# Nanobody recognition of a MafI family immunity protein

The target is a MafI family immunity protein from Pseudomonadota.

Target sequence: MLSIRDCLDYCDLTEDEVALIAEHEGIPDAAAAQVACGLVQTPEGVLVLTNYMLDLIERATERGDTEKAERAKSLCARFMEDHPLPH

Starting nanobody, numbered sequentially rather than by an antibody scheme: QLQLVETGGGLVKPGGSLRLSCVVSGFNIYYSIMAWVRQAPGKELEWVSSINSLLSRTYYEDSVKGRFTISTDNAKNTLYLQMSSLKPEDTAVYYCARILGLINLFAYWGQGTQVTVSS

The predicted pose of the binder on its target:
């Protein structure tokens, strides 16, 4: 089991990305880091995480939380830059 | 209740154009990664184009770049594929799909629309 720091370093994840995933799954940050680190190893997993972020952006937008929606959008864009999808 | 319905296919001569439409209900395409895939007779499914509307990013398979344009009308929850300079090798059933990265991608795609490019 990797530590949160090891997941951030080894998997090119940020603390903010891990926090978004933790929120989506309703799980602690440490568990989210492990899940995210495992998922980013494949294009399919990167797509799953991208869809999690899109879902959180939609939820925040629907409830009028524009600051969270814009922050999550910026994090999603950065995540895709850090983990480019093969097309 | 989730539904994706493709229309706009038909018979067209080489060099012609068609616009495919996919009307979506059950989820919001603006917050989705949407794609066109196609299957020619006797061939495997081939990814054609994808769009992430929220991030304004489009992607194309090399053989269709410059000829096909993917777009959305988010108010109508509708995905489009504008096809130009059509070639016989573009003949296929075209499917609208939502890309989730899960093994069961088929739960989020339509019945398809036939495009036939022939003299």

Every complex described here is a predicted structure, and every effect on binding is computed from its interface rather than measured.

## 1. Asn52Asp

Replacing Asn52 in CDR2 with aspartate gives a variant that scores far below its parent, the starting nanobody. The asparagine lightly contacts target Leu54 and Met80, whereas the variant cannot be placed reliably on the target. A likely cause is the cost of stripping water from a carboxylate beside two hydrophobic side chains. Asn52 stays.

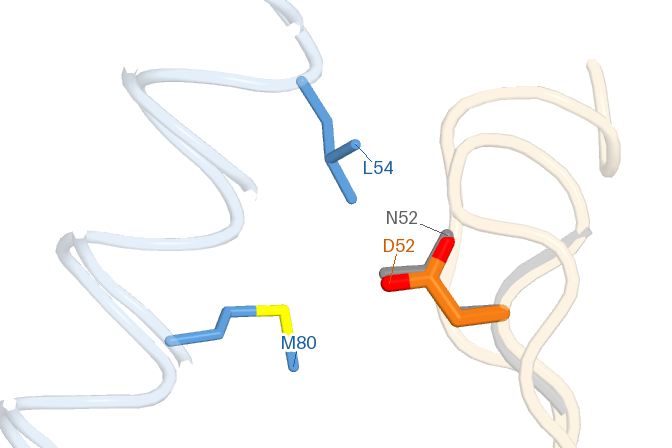
Asn52Asp overlaid on the parent's pose near target Leu54 and Met80, with the old side chain gray, the new one orange and target residues blue. Here and below, any dashes link polar atoms that lie close in one sampled model; the text follows the consensus of the predictions, so the two can differ.

## 2. Tyr59Arg

The CDR2 replacement Tyr59Arg scores level with the parent and is not kept. Tyrosine rests against target His87. Arginine preserves that contact and adds hydrogen bonds to the backbone of target Leu85, Pro86 and His87. Bonds to this terminal loop may be worth little more than the bonds to water they displace.

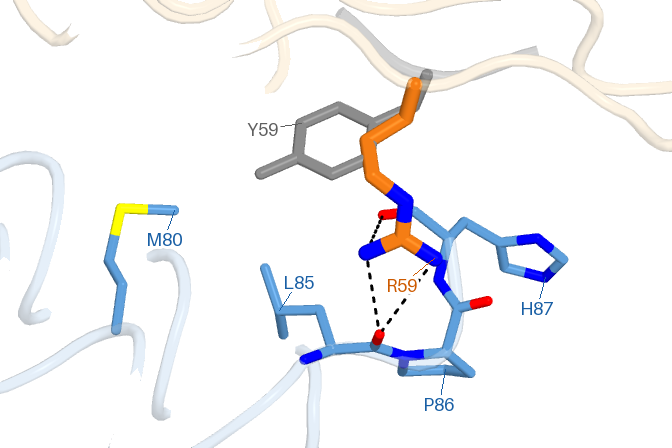
Tyr59Arg with target Met80, Leu85, Pro86 and His87.

## 3. Leu100Gly

With Leu100Gly in CDR3, the variant scores below the parent and is set aside. The backbone hydrogen bond to target Asn51 survives. Elsewhere, binder Tyr59 gains contact with target Leu85, while binder Leu55 loses target Lys73. These shifts do not clearly explain the decline, though glycine's flexibility may loosen the loop.

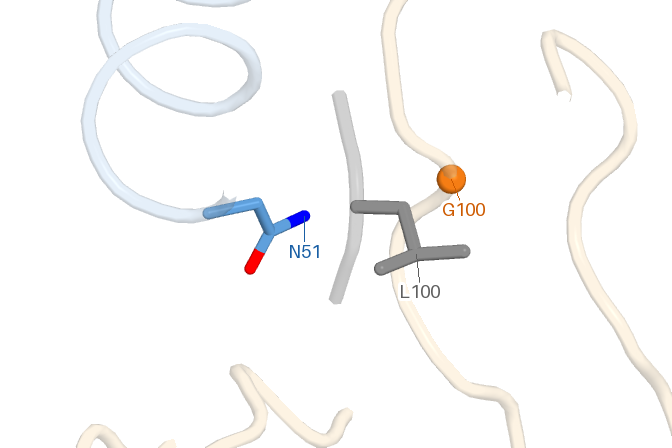
Leu100Gly beside target Asn51.

## 4. Asn28Asp

Asn28Asp, in CDR1, scores far below the parent. The asparagine just reaches target Glu58, and with aspartate no dependable binding arrangement emerges. Repulsion between neighbouring carboxylates is a plausible cause, since charge acts even where contact is slight. Asn28 is retained.

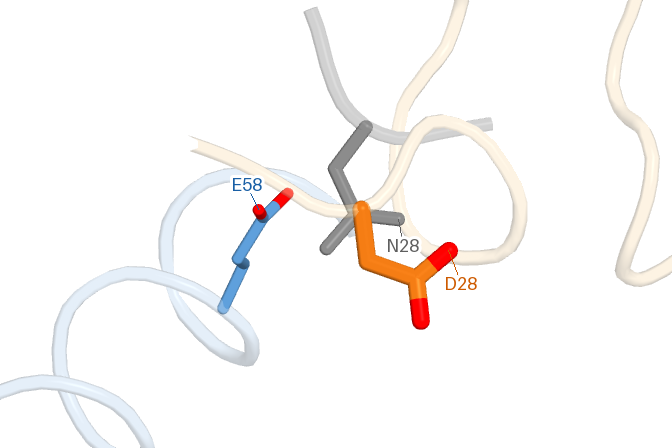
Asn28Asp beside target Glu58.

## 5. Ile33Met

The CDR1 variant Ile33Met scores below the parent and is dropped. Isoleucine sits against target Thr50 and Leu54, while methionine only grazes target Asn51 and Leu54. Both are hydrophobic, so shape probably matters: the compact, branched chain seems to fit this helix better than the longer, flexible one.

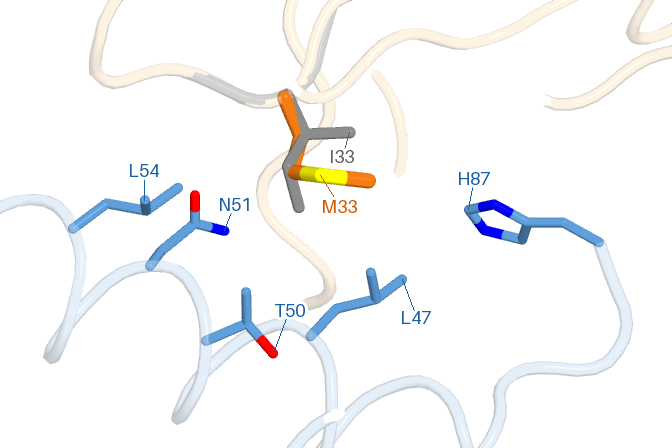
Ile33Met among target Leu47, Thr50, Asn51, Leu54 and His87.

## 6. Ile99Trp

Ile99Trp in CDR3 scores about the same as the parent, which stands. Either residue lies against target Leu47 and forms a backbone hydrogen bond to target Asn51. Binder Tyr59 gains target Leu85, but binder Leu100 loses its own bond to Asn51. The large indole finds no additional partner.

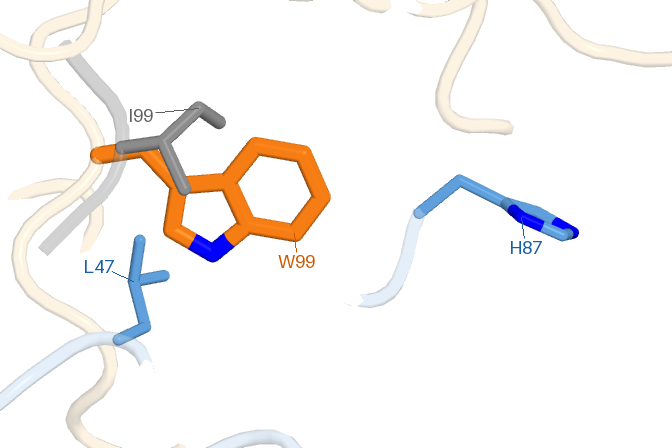
Ile99Trp with target Leu47 and His87.

## 7. Ile99Tyr

The replacement Ile99Tyr scores on a par with the parent. Contact with target Leu47 and the backbone bond to target Asn51 both persist. Isoleucine apparently supplies all the nonpolar surface that this site can use, and it remains in place.

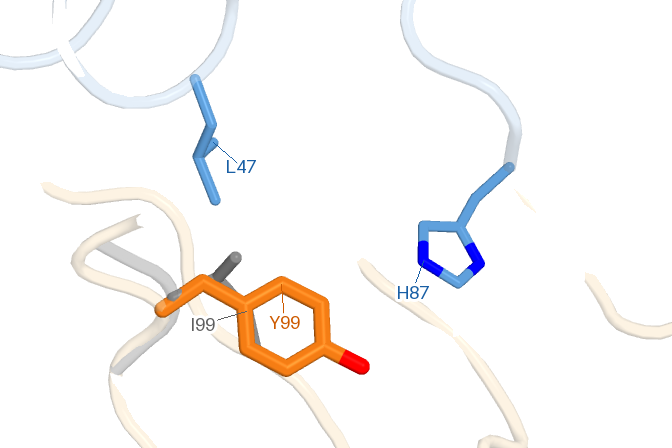
Ile99Tyr with target Leu47 and His87.

## 8. Leu55Phe

Leu55Phe in CDR2 scores above the parent and is carried forward. Leucine contacts target Lys73, Cys76 and Ala77; phenylalanine keeps these and also reaches target Leu54, Ile57 and Met80, bridging two helical segments. The wider nonpolar coverage appears to outweigh two losses: binder Leu54 leaves target Lys73, and the salt bridge from binder Arg57 to target Glu81 breaks.

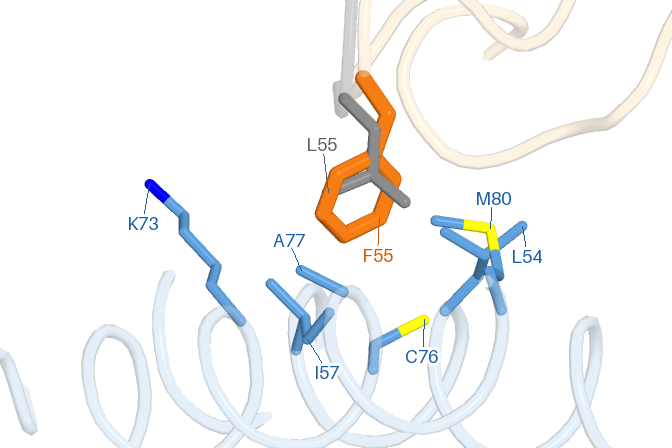
Leu55Phe among target Leu54, Ile57, Lys73, Cys76, Ala77 and Met80.

## 9. Leu102Gly

Adding Leu102Gly in CDR3 produces a variant that scores above the Phe55 parent and succeeds it. Leucine makes only marginal contact with target Val48, as glycine does with target Glu44, so the contacts leave the gain unexplained. Removing a poorly used side chain may let the loop settle more easily.

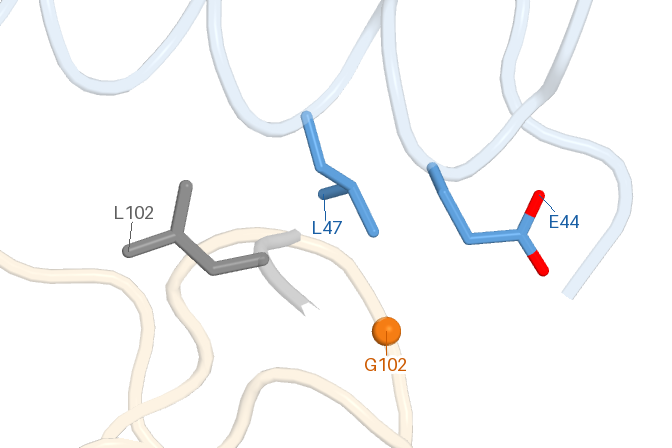
Leu102Gly near target Glu44 and Leu47, with the parent overlaid on the variant's pose.

## 10. Asn52Leu

The variant carrying Asn52Leu scores above the parent and becomes the new one. Where asparagine skims target Thr50, Leu54 and Met80, leucine nestles against the latter two. Binder Ile33 and Tyr59 both gain target Leu85, while binder Leu54 and Phe55 give up target Leu54. Together with the aspartate result, this suggests that position 52 faces a hydrophobic patch, best met by hydrocarbon and poorly by negative charge.

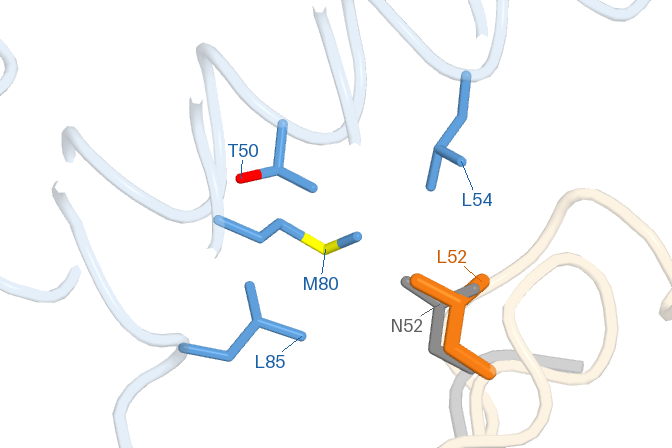
Asn52Leu with target Thr50, Leu54, Met80 and Leu85.

## 11. Ile99Leu

Ile99Leu scores much like the parent and is not adopted. Leucine loses the packing against target Leu47 but holds the backbone hydrogen bond to target Asn51. That bond is shared by every residue tried here, which suggests that the main chain matters more than the side chain.

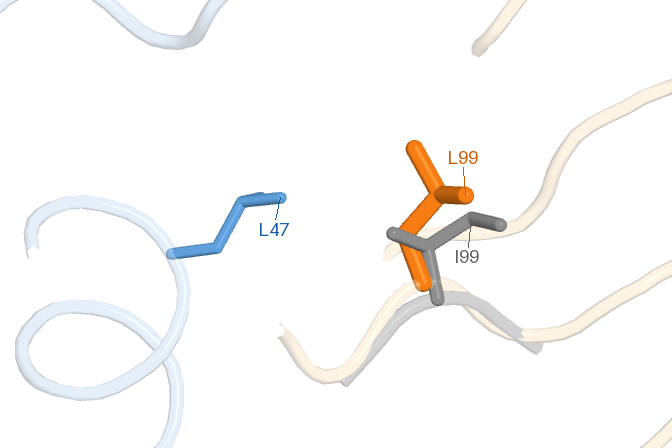
Ile99Leu beside target Leu47.

## 12. Gly101Leu

In CDR3, Gly101Leu scores even with the parent, so glycine stays. Both residues merely brush target Glu44, Leu47 and Val48. Added hydrophobic bulk generally helps when it becomes buried, and this leucine seems to find nowhere to lodge.

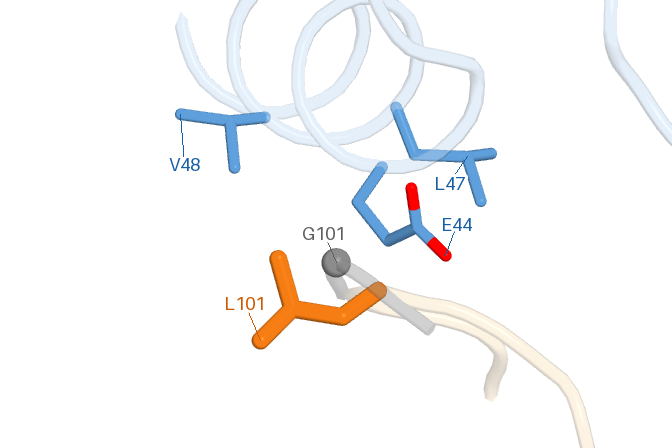
Gly101Leu near target Glu44, Leu47 and Val48.

## 13. Phe55Trp

Phe55Trp scores below the parent, and phenylalanine is kept. Tryptophan retains target Lys73, Cys76, Ala77 and Met80 and adds target Leu54. However, the parent's contacts from binder Ile33 to target Leu85 and from binder Leu54 to target Lys73 disappear. The site seems to have a preferred size, with leucine underfilling it and tryptophan disturbing the surrounding fit.

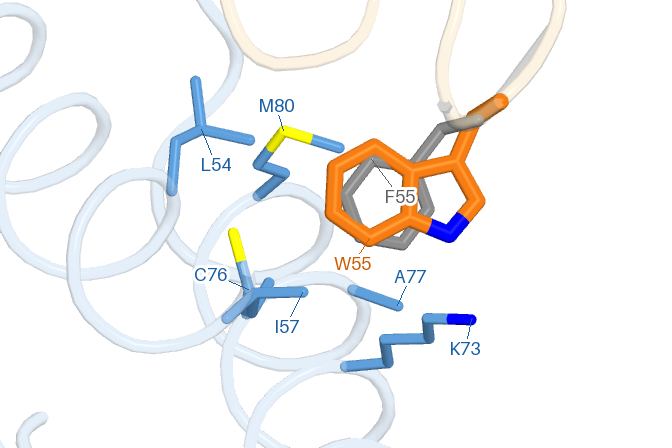
Phe55Trp among target Leu54, Ile57, Lys73, Cys76, Ala77 and Met80.

## 14. Tyr59Thr

With Tyr59Thr, the variant scores about level with the parent and is not taken up. Tyrosine leans on target Leu85, whereas threonine contacts target His87 and hydrogen bonds to its backbone. Binder Arg57 exchanges target Met80 for Leu85 and also bonds to the His87 backbone. As with Tyr59Arg, extra hydrogen bonds to the target's tail bring no clear gain in predicted binding.

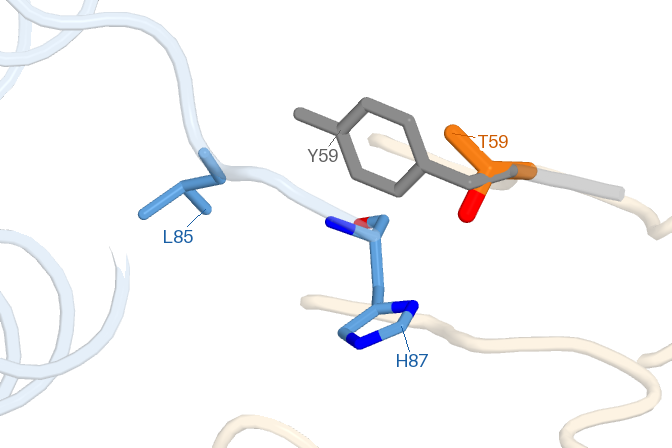
Tyr59Thr with target Leu85 and His87.

## 15. Leu100Asn

The Leu100Asn variant scores below the parent and is discarded. Asparagine makes only glancing contact with target Leu47 and Asn51, and the backbone hydrogen bonds from binder positions 99 and 100 to Asn51 are both lost. Glycine also scores lower despite keeping these bonds, so leucine probably contributes something further, perhaps by steadying the loop.

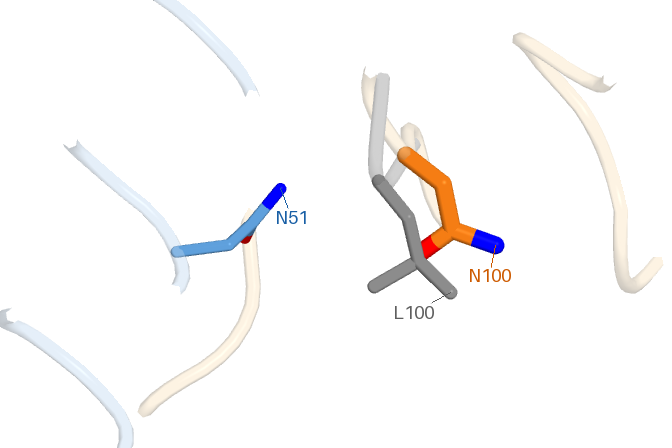
Leu100Asn beside target Asn51.

## 16. Ile33Arg

Ile33Arg scores below the parent, leaving isoleucine in place. Isoleucine contacts target Leu54 and Leu85; arginine instead lies against target Leu47 and hydrogen bonds to the backbone of target His87. Binder Tyr59 loses target Leu85, and binder Ile99 loses its backbone bond to target Asn51. As with methionine, a long side chain seems unable to reproduce isoleucine's fit.

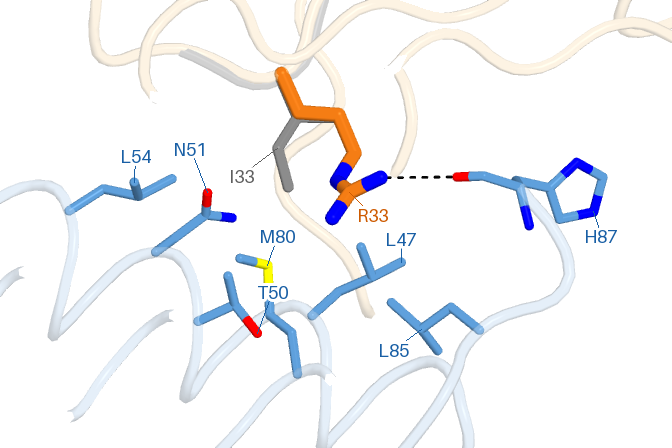
Ile33Arg among target Leu47, Asn51, Leu54, Leu85, His87 and their neighbours.

## The resulting design

The best design combines Asn52Leu, Leu55Phe and Leu102Gly. It scores far above the starting nanobody, and its interface is predicted with confidence.

Final sequence: QLQLVETGGGLVKPGGSLRLSCVVSGFNIYYSIMAWVRQAPGKELEWVSSILSLFSRTYYEDSVKGRFTISTDNAKNTLYLQMSSLKPEDTAVYYCARILGGINLFAYWGQGTQVTVSS

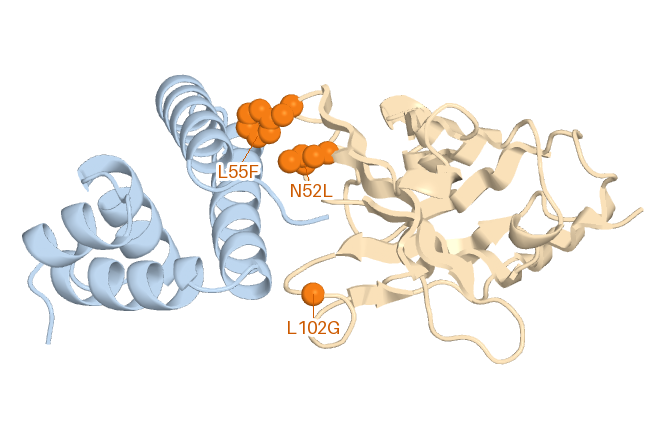
The final complex, with the target pale blue, the binder pale orange and the replacements Asn52Leu, Leu55Phe and Leu102Gly as orange spheres.

## What this target wants from a binder

The predictions favor well-fitted nonpolar side chains against the target's helices. In CDR2, leucine at 52 covers target Leu54 and Met80, while phenylalanine at 55 spans target Lys73, Cys76, Ala77 and Met80. In CDR1, compact isoleucine at 33 meets target Leu54 and Leu85. Binder Tyr31, Trp47, Leu54 and Arg57 also contact the target, but their preferences are untested.

CDR3 holds target Asn51 through the backbone of binder positions 99 and 100. The predictions favor leucine at 100 and glycine at 102, and accept aliphatic or aromatic residues at 99. Neither added bulk at 101 nor hydrogen bonds from position 59 to the target's tail offer a clear advantage.

The computed outcomes argue against aspartate at binder positions 28 and 52, long flexible side chains at 33, glycine or asparagine at 100, and a ring as large as tryptophan's at 55.